How does a small protein hold a surface that is greasy in one spot, aromatic in the next and positively charged at either end? That was the problem posed by this site on an OmpH-like outer membrane protein from Planctomycetota. The binder was a nanobody, a single antibody domain that reaches its target mainly through three loops, CDR1 to CDR3. All the structures and effects on binding described here were computed by a prediction model; none was measured at the bench.

Target, OmpH-like protein: MKTQVAAAIAALMTIALVSSPAQAQNAAGANAQKYGVAVIDINYIFKNHANFKASMDAMKTDFQAVEAEVKGKQQQIVKAQEQKKSYQPGSAEFKQLDEQLVKMQAALQVDVTQKRKGLVEREAKIYYDTYVQVDQAIKYYAERQGIGVVLRFNGEGADPNNRESILRSINKAVHFQNKVDITPDVLALLNRQSTATPSTPTRR

Starting nanobody: QVQLQESGGGLVQAGGSLRLSCAASGNISSLIIMGWYRQAPGKEREFVAAIFGDGSIDYADSVKGRFTISRDNAKNTVYLQMNSLKPEDTAVYYCASIVNGYWGQGTQVTVSS

Modelled complex:
Amino acid sequence: MKTQVAAAIAALMTIALVSSPAQAQNAAGANAQKYGVAVIDINYIFKNHANFKASMDAMKTDFQAVEAEVKGKQQQIVKAQEQKKSYQPGSAEFKQLDEQLVKMQAALQVDVTQKRKGLVEREAKIYYDTYVQVDQAIKYYAERQGIGVVLRFNGEGADPNNRESILRSINKAVHFQNKVDITPDVLALLNRQSTATPSTPTRR
Amino acid sequence: QVQLQESGGGLVQAGGSLRLSCAASGNISSLIIMGWYRQAPGKEREFVAAIFGDGSIDYADSVKGRFTISRDNAKNTVYLQMNSLKPEDTAVYYCASIVNGYWGQGTQVTVSS
């Protein structure tokens, strides 16, 4: 296949990127190899991580479906409550609807609790899987670049009009860095993805 | 949970060739960077090669020009073609999902002089 040579050409271009000293030290992290020290903004990584965003978007869609289902069941309960008002207290019809309403409300509460628990567990798993990916990407990059330590830092400046931003800036661990920020390079590694693939069913 | 299984190791004379395979199973949709590491007796595990989801490739300097990493997405398999083998290539070779932290059990490659 003639176009398989194009993959070899792309591999040569990739080799130049990973092995070329002229391109290995881009502006943000240019000094990290020289000093053996780097900083990384984890919050920025999570915000811009394509797989994390895709997973959270899928969970948002599922949350919306759960909310719509709950809303529909709540409407059924409201209709039954209005129907009960058309009967005399103590009648057979009133008692039957009252018993049905208790069952419907109990069933809805169980269903909502179980579905919300499932969403919380799924969110926690997305965060944990993303943390592992980020941690391993940092390790890979640092080892390939000869970086001995990577420190978490906050790359955002203080907002003088935002009290929480000011407090975070006062409490930051890294007050100065000069081109040892590997955030863009690590994010680029994490975002090198193949074509989208369908999710695998959860067994948990 | 992802499982990685290496195969294709063995004994070969210097100058010879071997092709390692790494079959991935389980929830493989998140496997962005696949690669090979090796560990010789008494030495630390070292990087050999990586292949990214976009098809880009990274090689250790010691294997450039001799080893080729490739990926068959239909088979969920990563390959390491090892040519012009040297006795210093003798090691246990591990397949890895580099950013997911999954590792195979390793396959022995022995290169005799």

Numbering simply ran along each chain, not by an antibody scheme. On the target, helix residues V132, A137, L189 and L190 offered greasy surface, Y140 an aromatic ring, Q133 and Q136 polar side chains, and R144 and R192 positive charge. A loop, Q193 to A196, ran alongside. In the starting model, the binder's D58 formed a salt bridge with R144 and a hydrogen bond to Y140. F52 lay across Y140, L189 and R192, while V99 rested on A137. This was the first template.

### Variant 1: N100→Q

The first mutation, N100→Q in CDR3, ranked about level with the template. N100 had only grazed the target's V132, Q133 and Q136, and Q100 grazed Q133 alone, in a slightly moved pose. Both side chains are polar amides differing by one carbon, which probably explains the small effect. The template kept N100.

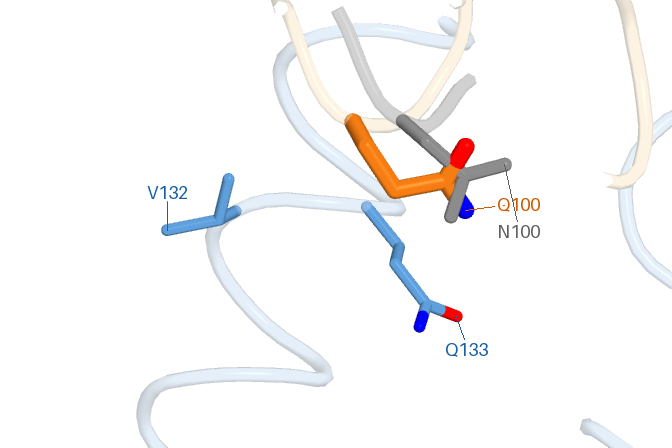
N100→Q in close-up, with the old side chain gray, the new one orange and the target's V132 and Q133 blue. In every panel, a dashed line is a polar contact in that particular model; a bond that most other predictions lack is treated as absent in the text.

### Variant 2: S56→A / G101→S

S56→A in CDR2 came together with G101→S in CDR3, and the pair was strongly disfavored by the calculation. Before, S56 had brushed the target's R192 and G101 its Q136. Afterward the model could not place the binder with any confidence, so there were no new contacts to read. Adding a side chain where glycine had none may have caused crowding, but the pair was never split. The template stayed put.

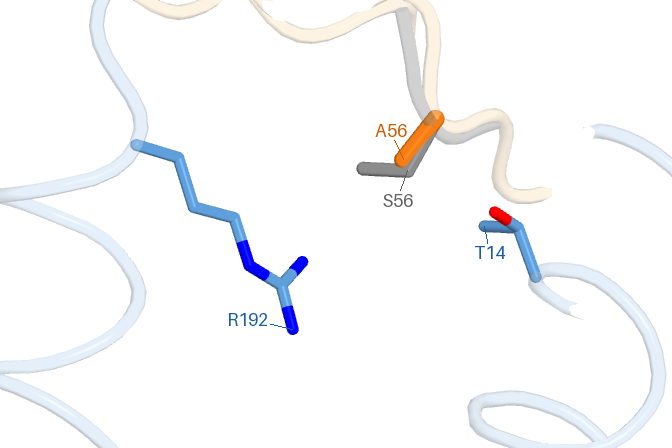
S56→A laid onto the earlier design's pose, with the target's T14 and R192 drawn.

### Variant 3: I57→T / V99→L

I57→T in CDR2 and V99→L in CDR3 together outperformed the template in silico, and both were carried forward. Residue 57 had no steady contact with the target before or after. At 99, valine had touched A137; leucine kept that contact and added Q193. Leucine's longer side chain plausibly reached further, though the contacts alone cannot rule out a contribution from T57.

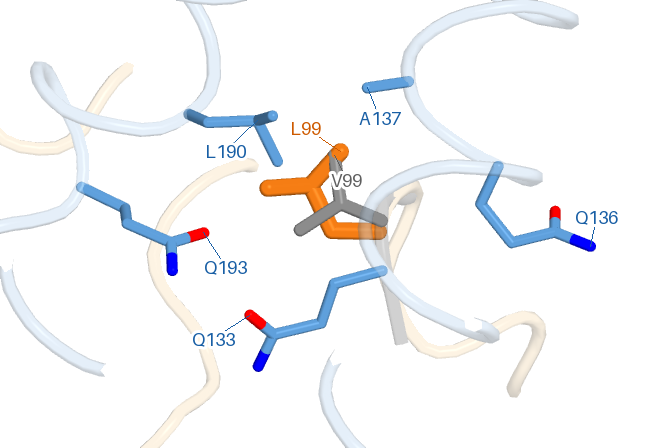
V99→L in close-up, with the target's Q133, Q136, A137, L190 and Q193 drawn.

### Variant 4: I33→N / L99→I

With I33→N in CDR1 and L99→I in CDR3, the design ranked worse than the new template. N33 grazed the target's L189 and R192, where I33 had grazed L189 alone. I99 kept A137 and gained L189 and L190, but lost Q193, and the binder's A50 came away from Y140. Greasy contacts had been gained at 99, so the contact list does not fully explain the drop. One possibility is that polar asparagine suited the greasy neighborhood poorly. The template kept I33 and L99.

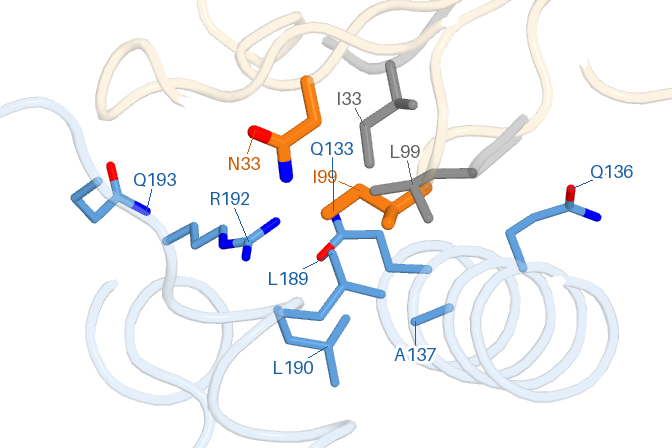
I33→N and L99→I in close-up, with the target's Q133, Q136, A137, L189, L190, R192 and Q193 drawn.

### Variant 5: L99→G

L99→G, tested alone, was less likely to bind, by the model. Leucine's contacts with A137 and Q193 vanished, leaving a hydrogen bond from the backbone of G99 to the target's K139. The pose shifted: S30 gained a backbone hydrogen bond to Q136, I32 met Q133 and I33 met Y140, while the backbone of Y59 let go of R144. The likely reason is the loss of leucine's greasy side chain, which the new contacts did not make good. L99 stayed.

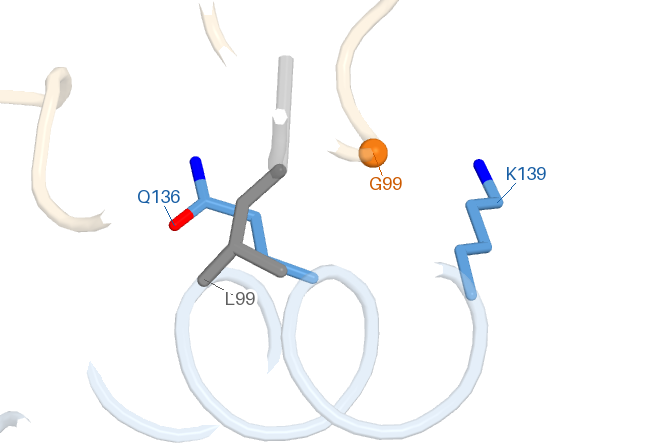
L99→G, with the old binder laid onto the new pose and the target's Q136 and K139 drawn.

### Variant 6: F52→N / D54→H

This variant changed two CDR2 residues, F52→N and D54→H, and ranked far lower than the template. F52 had covered Y140, L189 and R192, and D54 had formed a salt bridge with R192. Once both were replaced, no dependable pose emerged. The pair gave up a greasy ring and a negative charge together, which plausibly left R192 poorly matched, but the blame cannot be divided. Neither mutation was kept.

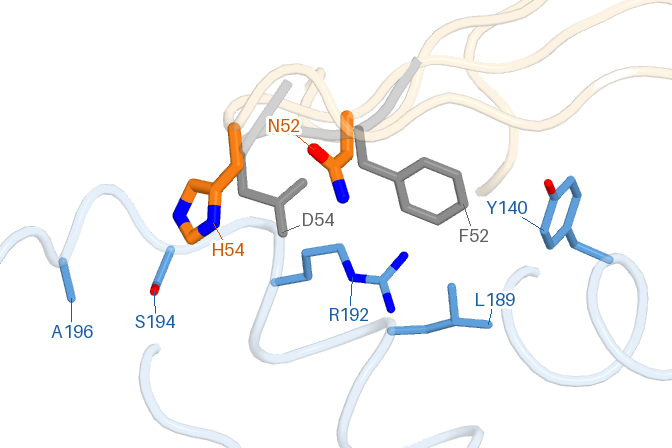
F52→N and D54→H laid onto the earlier design's pose, with the target's Y140, L189, R192, S194 and A196 drawn.

### Variant 7: L99→S / N100→Q

L99→S and N100→Q, neighbors in CDR3, together underperformed in silico. Neither new residue held a steady contact, so leucine's hold on A137 and Q193 was gone. The pose moved, and the backbone of G53 gained a hydrogen bond with the backbone of R192. N100→Q alone had changed little on the starting design, so suspicion falls on serine, which is small and polar where leucine had been greasy. The template was unchanged.

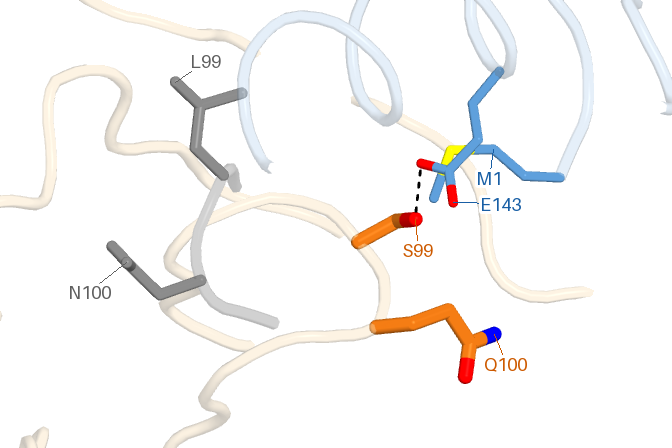
L99→S and N100→Q, with the old binder laid onto the new pose and the target's M1 and E143 drawn.

### Variant 8: F52→V / Y59→N

F52→V and Y59→N, both in CDR2, ranked about the same as the template. Valine still touched R192 but lost Y140 and L189. N59 kept the hydrogen bond to R144, as might be expected, since it came from the backbone rather than the side chain. L99 also picked up Q136, which may have offset some of the loss at 52. With no gain to bank, F52 and Y59 remained.

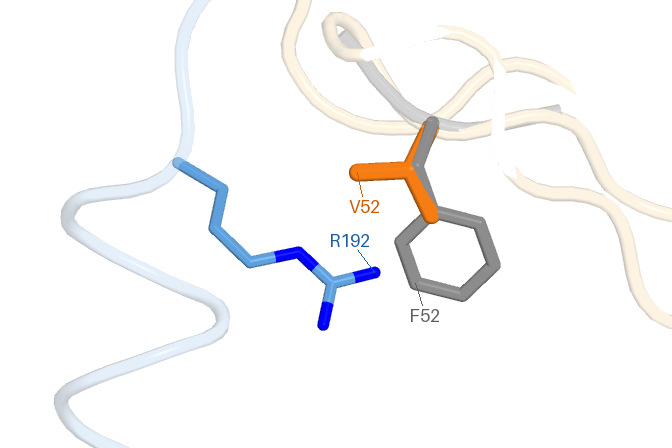
F52→V, with the old binder laid onto the new pose and the target's R192 drawn.

### Variant 9: D54→Y / Y59→S

D54→Y and Y59→S were tried together, and the model ranked the result far worse. D54 had paired with R192, and the backbone of Y59 had bonded to R144; now the complex could not be placed reliably. Tyrosine carries no negative charge to answer the arginine, a plausible cause, although Y59→S was never tested separately. The template held.

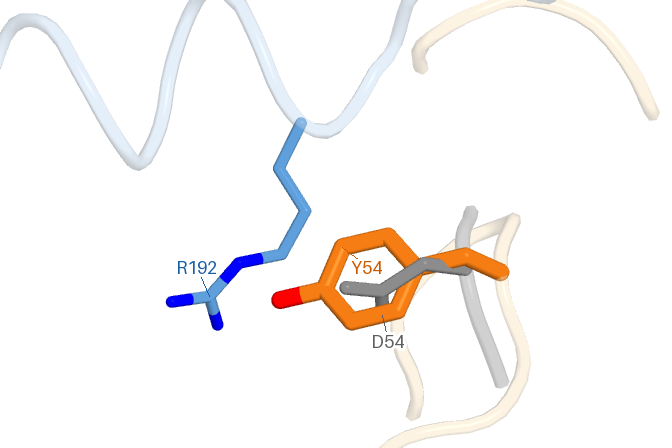
D54→Y laid onto the earlier design's pose, with the target's R192 drawn.

### Variant 10: I32→L / N100→Q

I32→L in CDR1 joined N100→Q in CDR3, and this pair was favored by the calculation. Both mutations entered the template. L32 only skimmed Q193, which I32 had touched more fully, but Q100 now formed a hydrogen bond to Q193. The pose shifted, and L31 came to rest on Q193 and T195. An amide is well suited to bonding with another amide, yet N100→Q had been neutral alone on the starting design, so the gain may have needed I32→L or the changed template.

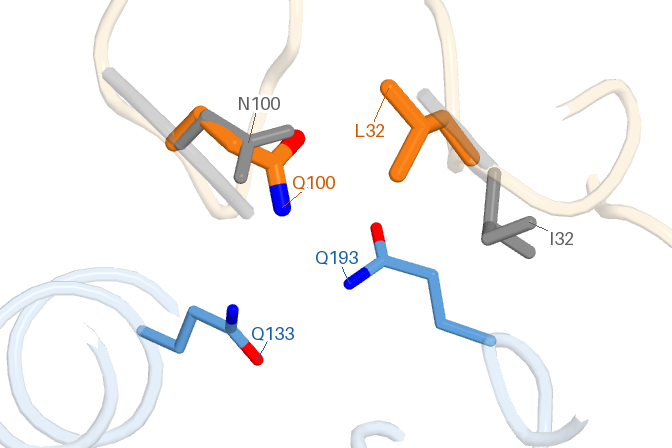
I32→L and N100→Q, with the old binder laid onto the new pose and the target's Q133 and Q193 drawn.

### Variant 11: T57→S / L99→I

T57→S and L99→I dropped the design far below the template. Residue 57 again made no steady contact. L99 had been touching A137, L189, L190 and Q193; I99 touched only Q133 and A137. Isoleucine is as greasy as leucine but branches closer to the backbone, so shape is the likelier issue. The template kept T57 and L99.

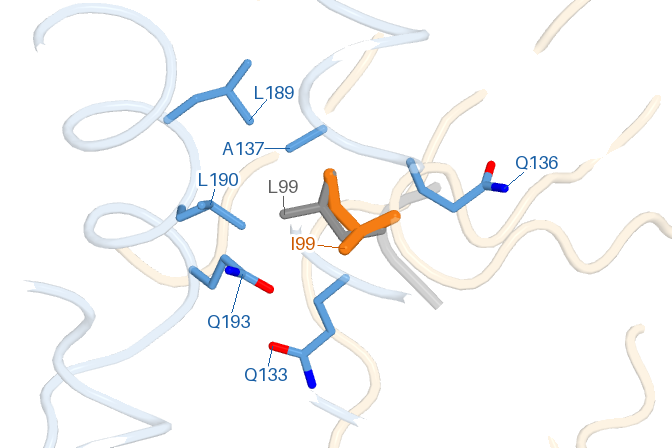
L99→I in close-up, with the target's Q133, Q136, A137, L189, L190 and Q193 drawn.

### Variant 12: S56→G

S56→G, a single mutation in CDR2, was more likely to bind than the template, by the model, and was carried forward. S56 had formed a hydrogen bond to R192, which G56 merely grazed. In the shifted pose, though, the backbone of G53 bonded with that of R192, the backbone of L31 bonded with that of S194, and I33 lay against R192. L31 gave up its side-chain contacts with Q193 and T195. Glycine's small size and flexibility may have let the loop settle closer.

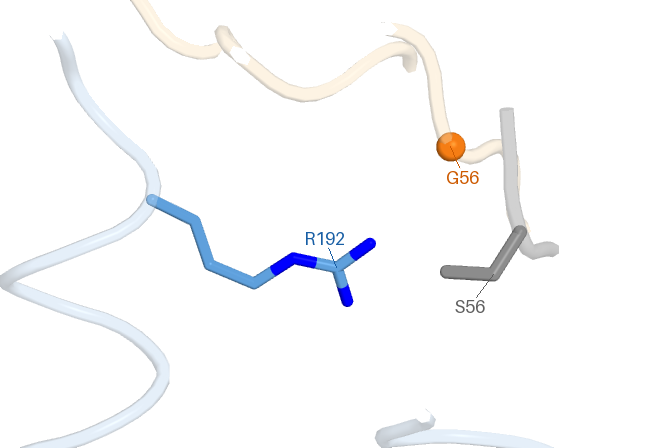
S56→G in close-up, with the target's R192 drawn.

### Variant 13: L31→H / D58→K

L31→H in CDR1 and D58→K in CDR2 produced a variant that ranked worse. The binder took up a different pose, with H31 against the target's Y127 and K58 against its K60 and Q64. Gone were the L31 backbone bond with S194 and D58's links to Y140 and R144. Lysine would have put positive charge where R144 wanted negative, a likely cause, though L31→H came along with it. Both were dropped.

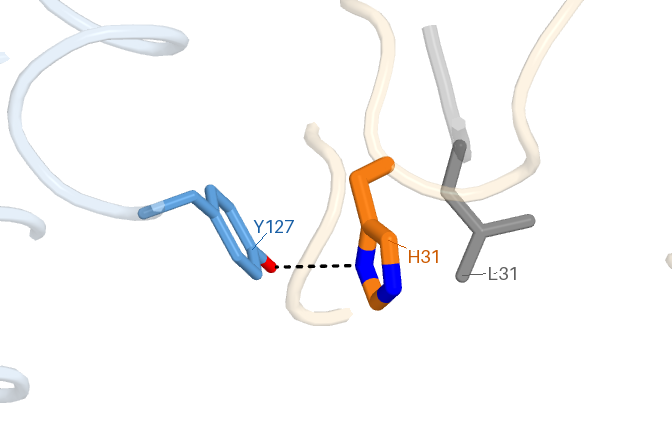
L31→H, with the old binder laid onto the new pose and the target's Y127 drawn.

### Variant 14: S30→N / L99→Y

S30→N and L99→Y, taken together, were heavily disfavored by the calculation. N30 grazed D129 and Q133 where S30 had rested on T195. Y99 left Q133, A137, L190 and Q193 for K139, Y140 and E143, with a hydrogen bond to E143. D54 gained a backbone bond with R192, but L31 lost its bond with S194 and I33 its contacts with R192 and Q193. Tyrosine was probably too bulky for leucine's place. The template did not change.

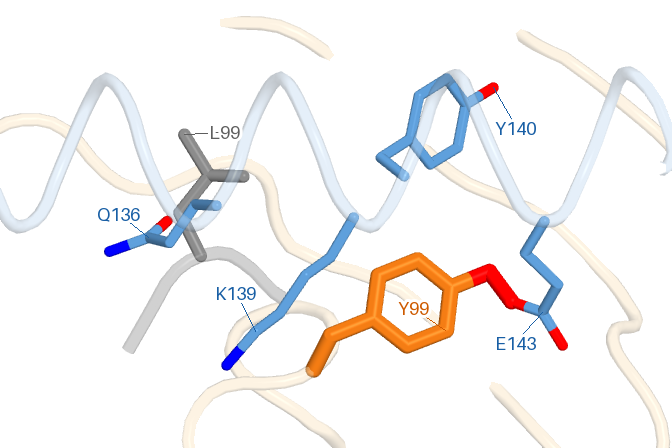
L99→Y, with the old binder laid onto the new pose and the target's Q136, K139, Y140 and E143 drawn.

### Variant 15: I33→K / G53→D

I33→K and G53→D left the design ranking far lower. I33 had covered R192 and Q193, and the backbone of G53 had bonded with that of R192. Neither contact could be traced afterward, because the predicted pose was unreliable. Lysine beside R192 would be expected to repel it, but G53→D was not separated out. The template kept I33 and G53.

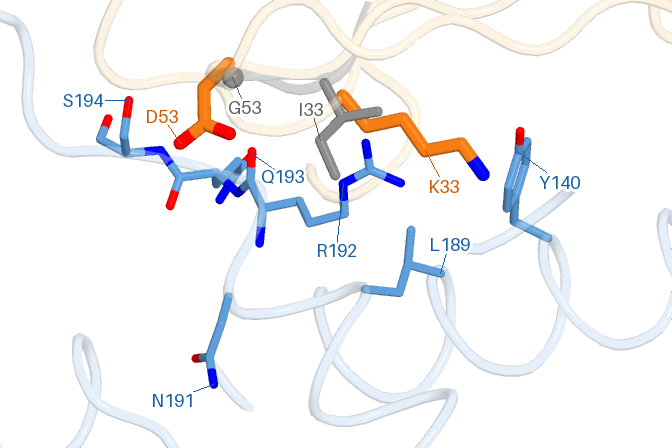
I33→K and G53→D laid onto the earlier design's pose, with the target's Y140, L189, N191, R192, Q193 and S194 drawn.

### Variant 16: F52→L

F52→L, on its own, ranked worse than the template. Leucine still touched R192 but lost Y140 and L189, and I33 came away from R192 as the pose moved. Leucine lacks the broad aromatic face of phenylalanine, a reasonable explanation, although F52→V, paired with Y59→N on an earlier template, had cost nothing. F52 stayed.

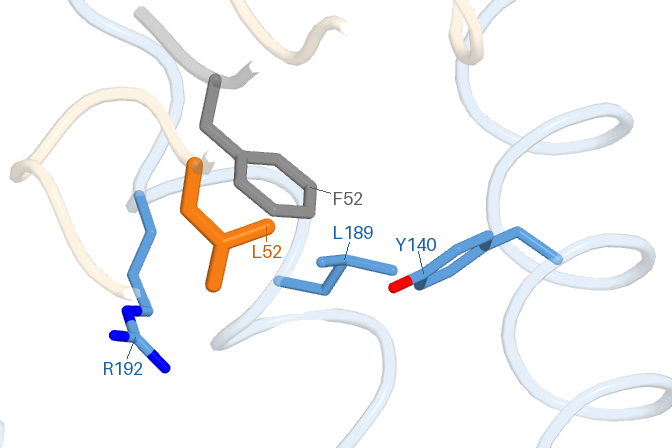
F52→L in close-up, with the target's Y140, L189 and R192 drawn.

### What this target wants from a binder

The best design overall was the template after S56→G, which also carried I32→L, I57→T, V99→L and N100→Q. It ranked far better than the starting nanobody, with moderate confidence in its predicted interface.

Final nanobody: QVQLQESGGGLVQAGGSLRLSCAASGNISSLLIMGWYRQAPGKEREFVAAIFGDGGTDYADSVKGRFTISRDNAKNTVYLQMNSLKPEDTAVYYCASILQGYWGQGTQVTVSS

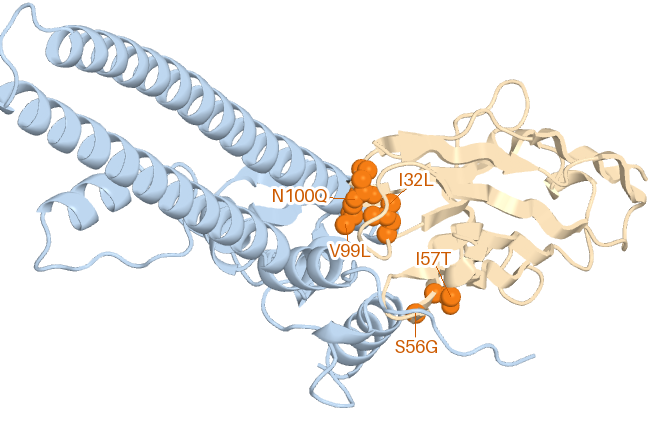
The whole final complex, with the target pale blue, the binder pale orange and the side chains that differ from the start shown as orange spheres.

The predictions favored leucine at 99, against A137, L190 and Q193. Glycine alone ranked worse there, as did serine, tyrosine and isoleucine in pairs. They also favored phenylalanine at 52, over Y140, L189 and R192, although valine was once tolerated.

The arginines called for negative charge: D54 for R192 and D58 for R144. Every replacement tried at these positions ranked worse, though always alongside another mutation. I33 was best left greasy, since asparagine and lysine both came with losses, again in pairs.

Small residues mattered in CDR2. Glycine at 56 helped on its own, and G53 held R192 through its backbone. Q100 offered a hydrogen bond to Q193, but its benefit appeared only together with I32→L. Residue 59 worked through its backbone, so its side chain may be freer to vary.

What to avoid, by these predictions, is positive charge facing R144 or R192, and a small, polar or bulky aromatic side chain at 99.